The target was a DUF3788 family protein from the bacterial candidate phyla, or possibly one domain of it. Its site lay across several strands and nearby loops, where aromatic side chains sat among charged ones.

Target sequence: MKSEDPTKLITGLINFIRFAYSPEEKTKESKEGEKTIFFRKGGKSLCYIETKNGVYTVTVVIGASLNEKVQQADISLKAKDIFKKAKQFHDGKWLFFEIKTNRDIDDVKSLLAIKRPLRKK

Starting minibinder, 71 residues: QQVLSKDEFIDILKYEAQKAANEKGEGSVRIEDKDGKEYFYYASGGEEKAVEVPDEVTDEELDAALNELLN

Predicted complex (target, then binder):
Amino acid sequence: MKSEDPTKLITGLINFIRFAYSPEEKTKESKEGEKTIFFRKGGKSLCYIETKNGVYTVTVVIGASLNEKVQQADISLKAKDIFKKAKQFHDGKWLFFEIKTNRDIDDVKSLLAIKRPLRKK
Amino acid sequence: QQVLSKDEFIDILKYEAQKAANEKGEGSVRIEDKDGKEYFYYASGGEEKAVEVPDEVTDEELDAALNELLN
Repeated sequence: MKSEDPTKLITGLINFIRFAYSPEEKTKESKEGEKTIFFRKGGKSLCYIETKNGVYTVTVVIGASLNEKVQQADISLKAKDIFKKAKQFHDGKWLFFEIKTNRDIDDVKSLLAIKRPLRKK
Repeated sequence: QQVLSKDEFIDILKYEAQKAANEKGEGSVRIEDKDGKEYFYYASGGEEKAVEVPDEVTDEELDAALNELLN
């Protein structure tokens, strides 16, 4: 099986988010070169993308009102497990996804669509 | 130096505080309006820390707020 390149995967996801959502962006960078992109839409967080030591982590916050939709979503067993194990905070469940495969990208896209549905024609 | 909006400042504080809470396995955040001012609170280890949320924030003020809340 071909290896998937996390850098190419995350670049593709960033391009998708910009195209699909036209979000507001803010980037915070540390002196050590750690970088986080804060994507926002309509005054609310959409997701966070962190690059740390060559590891890419996407964070999506799922409000409690969306828990049933996530439980019923067609996402990987890995993503369902992350959701199940995440603590329920005031803002929702904070889901941290390390990006390693195309399936991870698909899972993130599905969660974003639940959080902020994409408009159809 | 960037100037951050209130919403951007809060978003960064929430993300960094929640990351720290997740790594430690404990901690909570809250935001409270008090006397016409908005405050961001981070509680960890039985201690609660707060910073005021102004309408605009510089990068230096952001870094100071993060240091106050998380260190």

The binder's first helix lay against target Phe38, Tyr48, Phe89, Trp94 and Phe96, while its second reached target Lys28. All structures were computer models, and the effects on binding were predicted from them rather than measured. Each mutant was compared with the template, meaning the best design up to that point.

## Mutant 1: position 7

Swapping aspartate 7 to tyrosine was predicted to weaken binding greatly. Binder Asp7, in the first helix, had only grazed target Arg40, so its contacts did not explain so large a loss. The mutant could not be placed reliably on the target, and the template stood.

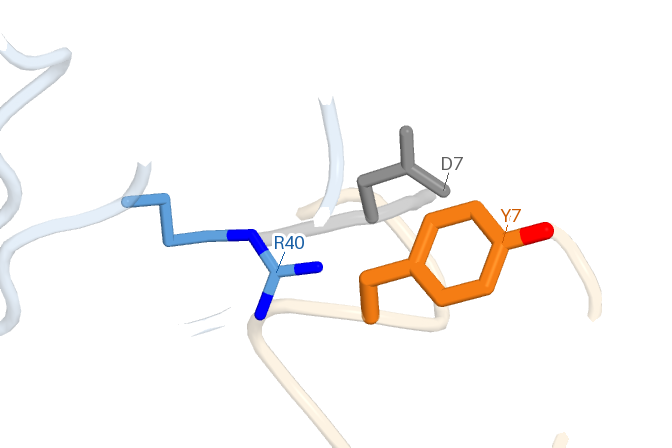
Aspartate 7 to tyrosine near target Arg40, with the old side chain gray, the new one orange and target residues blue. Each close-up shows one of several predicted models, with close polar atoms joined by dashes; a bond that most other predictions lack is treated as absent in the text.

## Mutant 2: positions 12 and 26

Taken together, isoleucine 12 to valine and glutamate 26 to lysine gave tighter predicted binding than the template. In the first helix, Ile12 had rested on target Phe38, and the smaller valine touched both Phe38 and Lys28. Binder position 26, in a loop, made no lasting contact before or after. This comparison could not separate the swaps, and both entered the new template.

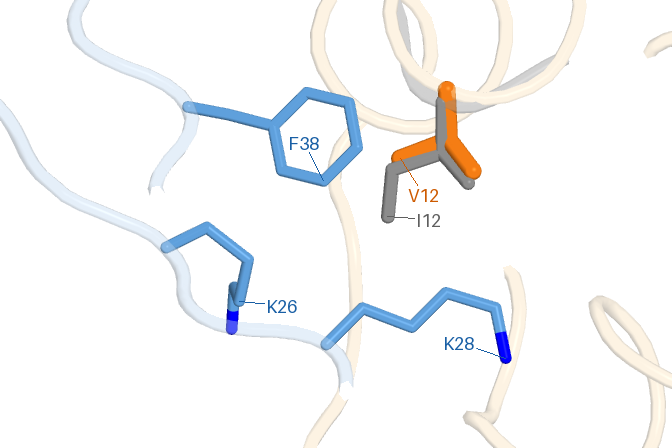
Isoleucine 12 to valine, with target Lys26, Lys28 and Phe38.

## Mutant 3: position 12

With valine 12 to isoleucine, mutant and template were computed to bind about equally. The restored isoleucine kept target Phe38 and lost Lys28. This suggested that the previous gain owed more to the binder's Lys26, although no contact showed why. The template kept Val12.

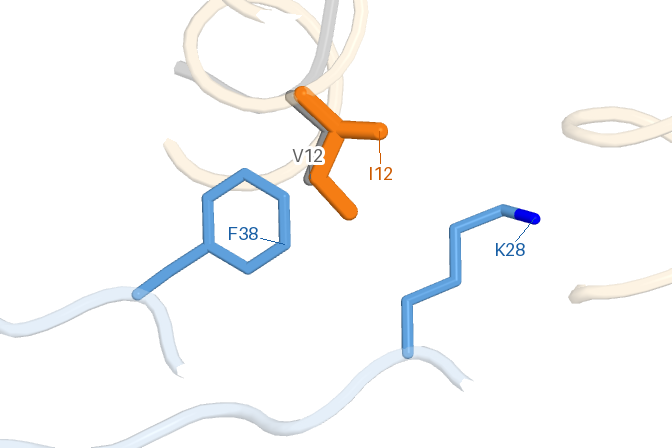
Valine 12 to isoleucine, with target Lys28 and Phe38.

## Mutant 4: position 11

Predicted binding strength for aspartate 11 to serine was far below the template's. From the first helix, Asp11 had packed against target Arg40 and Tyr48, forming a salt bridge with the former and a hydrogen bond with the latter. Serine merely brushed these residues and Phe38, probably because it was too short to engage them. The swap was dropped.

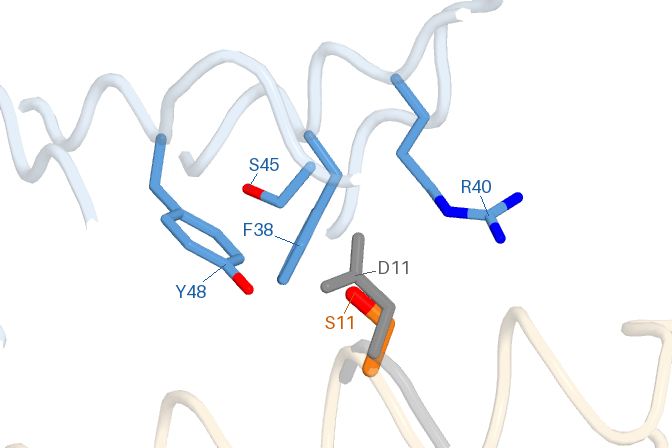
Aspartate 11 to serine, with target Phe38, Arg40, Ser45 and Tyr48.

## Mutant 5: positions 19 and 63

The mutant combining lysine 19 to asparagine with aspartate 63 to tryptophan was a far worse binder in the predictions. In the template, first-helix Lys19 formed salt bridges with target Glu34 and Glu50, and second-helix Asp63 formed one with target Lys28. Neutral replacements could not preserve those charge pairs, but no dependable complex emerged and neither swap could be blamed alone. Both were discarded.

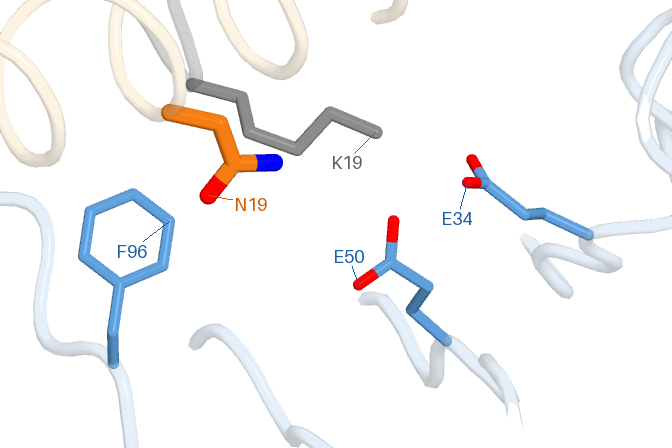
Lysine 19 to asparagine, with target Glu34, Glu50 and Phe96.

## Mutant 6: positions 18 and 19

Introducing glutamine 18 to methionine with lysine 19 to asparagine sharply weakened modelled binding. Methionine lay against target Phe89 and Trp94, as glutamine had. Asn19 offered a hydrogen bond to target Glu50 in place of lysine's salt bridges. Elsewhere, binder Glu23 gained a salt bridge to target Lys52, and binder Gln2 lost its hydrogen bond to target Lys26.

Both mutants carrying Asn19 fared badly, suggesting that this acidic patch preferred a positive partner, though the swap was never tested alone. The template was unchanged.

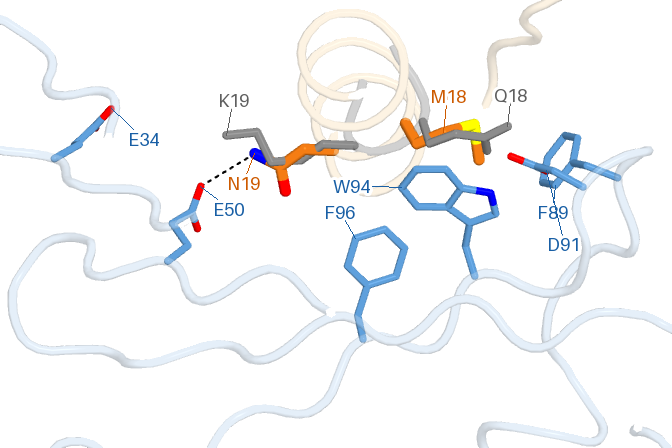
Glutamine 18 to methionine and lysine 19 to asparagine, with target Glu34, Glu50, Phe89 and Trp94.

## Mutant 7: position 15

Taken alone, tyrosine 15 to tryptophan was expected to make binding much less tight. Tyr15, midway along the first helix, had nestled among target Thr36, Phe38, Tyr48, Thr59 and Trp94. The larger double ring may not have fitted there, although the mutant gave no trustworthy arrangement to inspect. Tyrosine stayed.

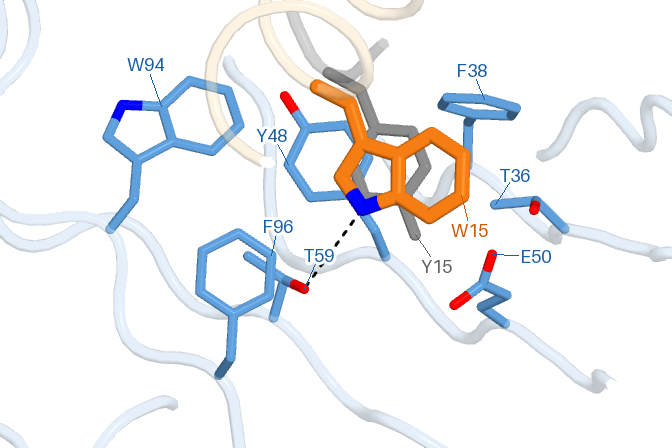
Tyrosine 15 to tryptophan, with target Thr36, Phe38, Tyr48, Thr59 and Trp94.

## Mutant 8: position 11

Set against the template, the aspartate 11 to alanine mutant was computed to bind far more weakly and was not kept. Alanine's methyl group only skimmed target Phe38, Arg40 and Tyr48, with no salt bridge or hydrogen bond. As with serine, the likely problem was the lack of a polar group with enough reach.

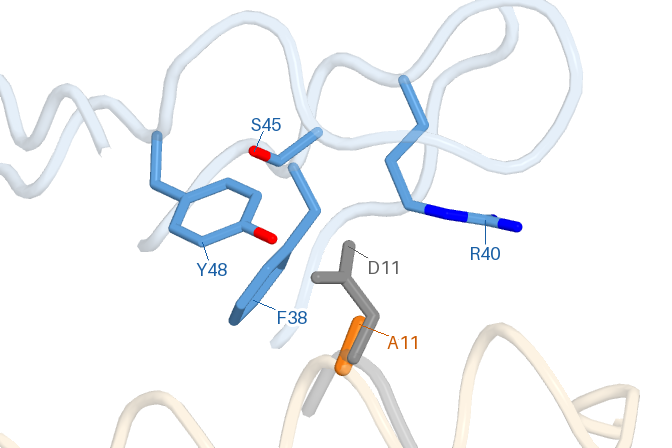
Aspartate 11 to alanine, with target Phe38, Arg40, Ser45 and Tyr48.

## Mutant 9: positions 11 and 15

Predicted affinity for aspartate 11 to alanine plus tyrosine 15 to valine was far lower than the template's. The swaps removed both the carboxylate that engaged target Arg40 and Tyr48 and the ring that lay among the target's aromatics. No convincing bound structure resulted, and neither swap was kept. Since Ala11 alone had been very costly, valine's share was unknown.

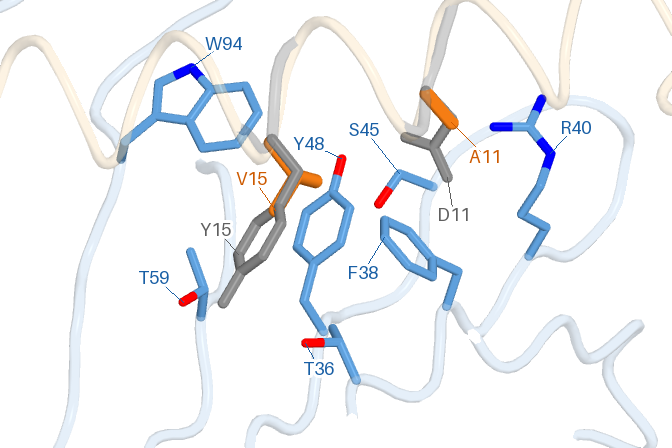
Tyrosine 15 to valine and aspartate 11 to alanine, overlaid on the template's pose, with target Phe38, Arg40, Tyr48 and Trp94.

## Mutant 10: position 15

The tyrosine 15 to glutamate mutant was modelled as a much poorer binder than the template, which stood. Its placement on the target was uncertain. Glutamate lacked the broad ring that had met target Phe38, Tyr48 and Trp94, and burying a charge among them would probably have added to that cost.

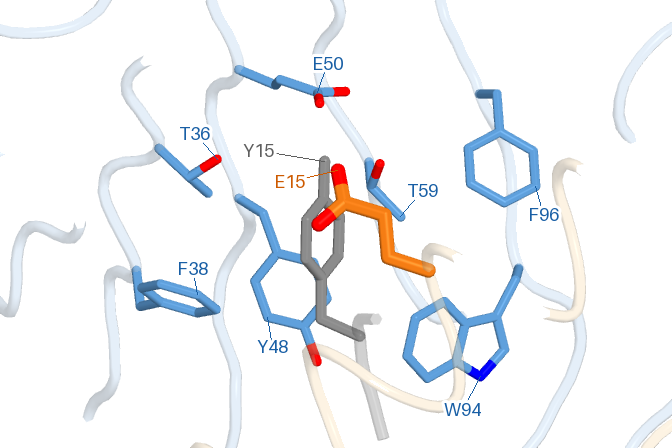
Tyrosine 15 to glutamate, with target Phe38, Tyr48, Glu50 and Trp94.

## Mutant 11: position 22

Introducing asparagine 22 to histidine improved predicted binding. Both side chains, late in the first helix, leaned on target Phe96. Histidine's flat ring may have matched that aromatic surface better than a small amide did, improving an existing contact without adding a partner. His22 joined the template.

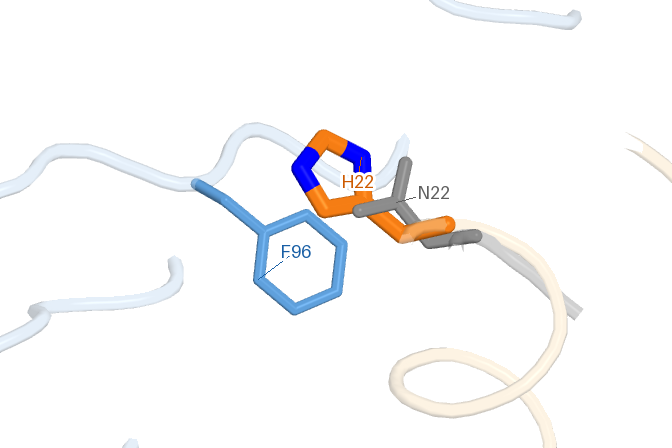
Asparagine 22 to histidine, with target Phe96.

## Mutant 12: positions 12 and 18

Together, valine 12 to glutamine and glutamine 18 to isoleucine were expected to leave binding about as tight as before. Gln12 kept target Phe38 but lost Lys28, while Ile18 added target Phe96 to the contacts with Phe89 and Trp94. Target Lys26 also gained a backbone hydrogen bond from binder Val3 and packing from binder Glu8. Either both positions were tolerant or the effects cancelled. Neither swap was carried forward.

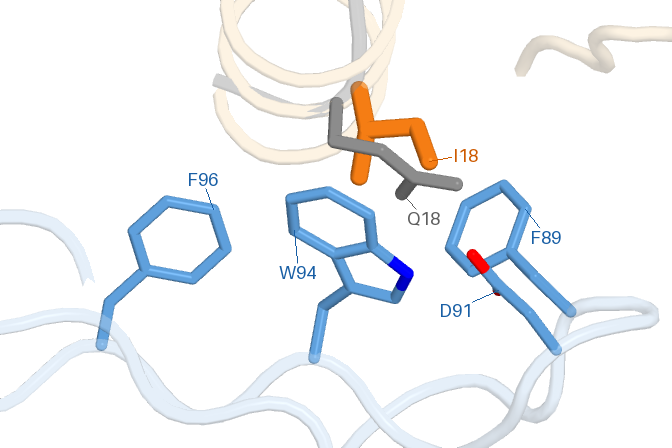
Glutamine 18 to isoleucine, with target Phe89, Asp91, Trp94 and Phe96.

## Mutant 13: position 15

Compared with the template, tyrosine 15 to isoleucine gave far weaker computed binding and was set aside. Tyrosine had touched target Thr36, Phe38, Tyr48 and Trp94, whereas the mutant found no well-defined position. Hydrophobicity alone was apparently insufficient, perhaps because a branched side chain could not cover the same surface as a flat ring.

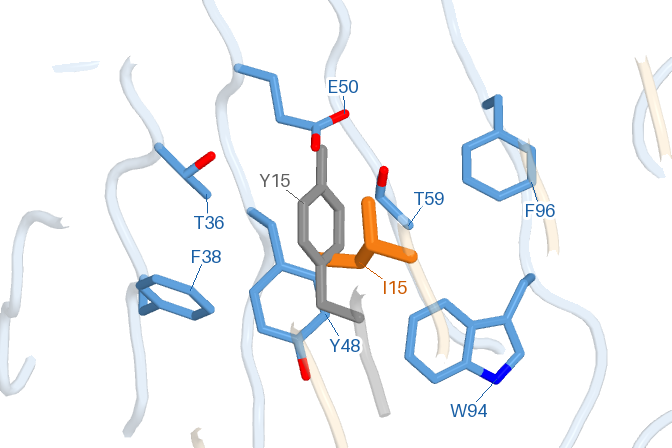
Tyrosine 15 to isoleucine, with target Thr36, Phe38, Tyr48 and Trp94.

## Mutant 14: position 4

Modelled binding strength for leucine 4 to phenylalanine was higher than for the template. There, Leu4 in the binder's first strand had made no consistent contact. Phenylalanine packed against target Lys26 and Lys28, plausibly because lysine's long hydrocarbon stem offers a surface for a ring.

Nearby, binder Gln2 gained a hydrogen bond to the backbone of target Thr27, binder Val3 gained a backbone hydrogen bond to target Lys26, and binder Glu8 settled against that same lysine. Binder Val12 lost touch with target Lys28. This mutant became the template.

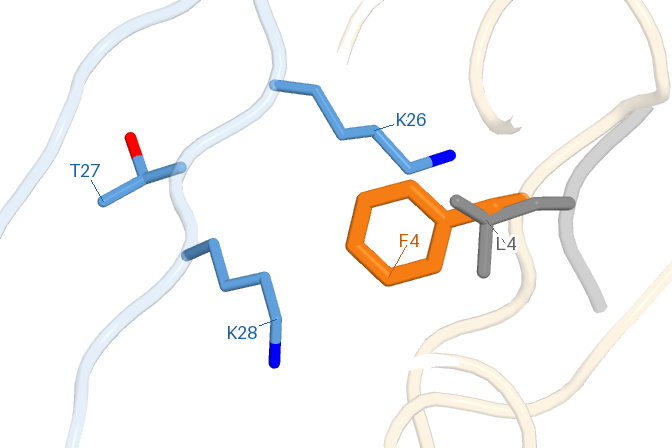
Leucine 4 to phenylalanine, with target Lys26, Thr27 and Lys28.

## Mutant 15: position 11

The aspartate 11 to asparagine mutant was predicted to be about as good a binder as the template. Asparagine kept the packing and hydrogen bond with target Tyr48 but gave up Arg40, and binder Lys14 lost its salt bridge to target Asp91. Read alongside serine and alanine, this suggested that reaching Tyr48 mattered more than carrying a charge. The template retained Asp11.

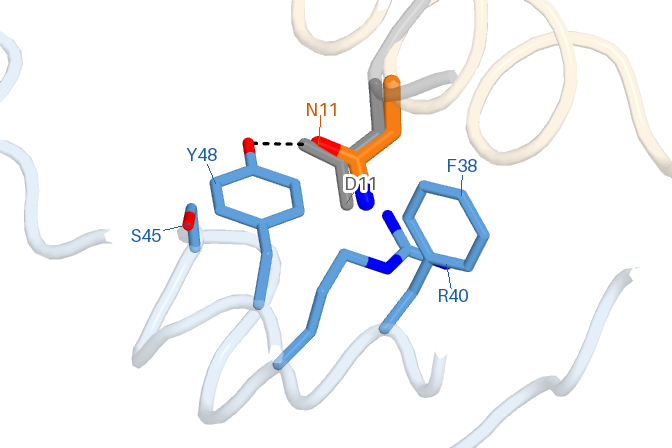
Aspartate 11 to asparagine, with target Phe38, Arg40, Ser45 and Tyr48.

## Mutant 16: positions 2 and 59

Swapping glutamine 2 to valine and aspartate 59 to threonine left predicted binding about the same. Near the binder's amino terminus, Gln2 had lain against target Lys26 and hydrogen-bonded to the Thr27 backbone, whereas valine scarcely reached that lysine. In the second helix, Thr59 lost aspartate's salt bridge to target Lys28, which binder Val12 touched again. The lost contacts seemed dispensable or compensated, and neither swap was adopted.

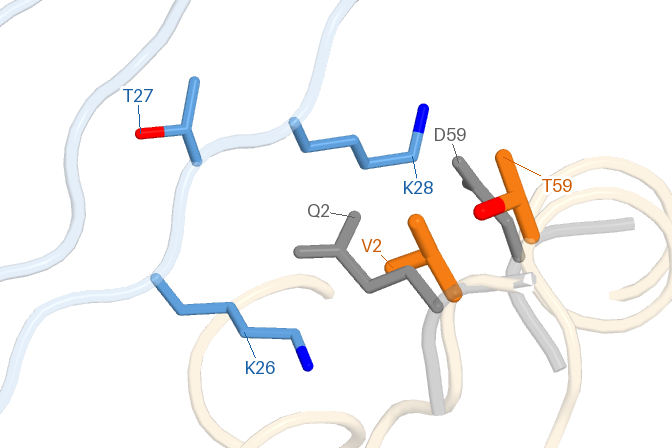
Glutamine 2 to valine and aspartate 59 to threonine, with target Lys26, Thr27 and Lys28.

## The design and its site

The best design was mutant 14, with a confidently modelled interface and far better predicted binding than the start. It carried leucine 4 to phenylalanine, isoleucine 12 to valine, asparagine 22 to histidine and glutamate 26 to lysine.

Final sequence: QQVFSKDEFIDVLKYEAQKAAHEKGKGSVRIEDKDGKEYFYYASGGEEKAVEVPDEVTDEELDAALNELLN

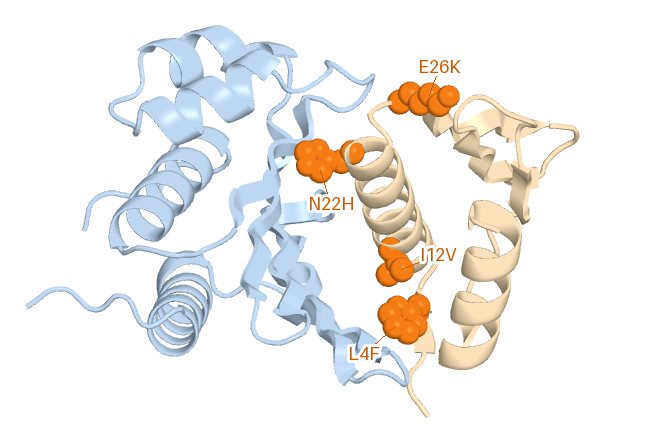
The final complex, with the target pale blue, the binder pale orange and side chains that differ from the start as orange spheres.

The predictions favored an interface carried by the binder's first helix. It called for tyrosine at 15 among the target's aromatics, aspartate or asparagine at 11 to reach target Tyr48, and probably lysine at 19 facing target Glu50. Rings helped on either side, with binder Phe4 against target Lys26 and Lys28, and binder His22 against target Phe96. Lysine seemed preferable at binder position 26, while positions 2, 12, 18 and 59 appeared more forgiving, mostly on the evidence of paired swaps. The predictions argued against tyrosine at 7, very short side chains at 11, the pairs that removed Lys19, and every replacement tried for Tyr15, whether larger, acidic or aliphatic.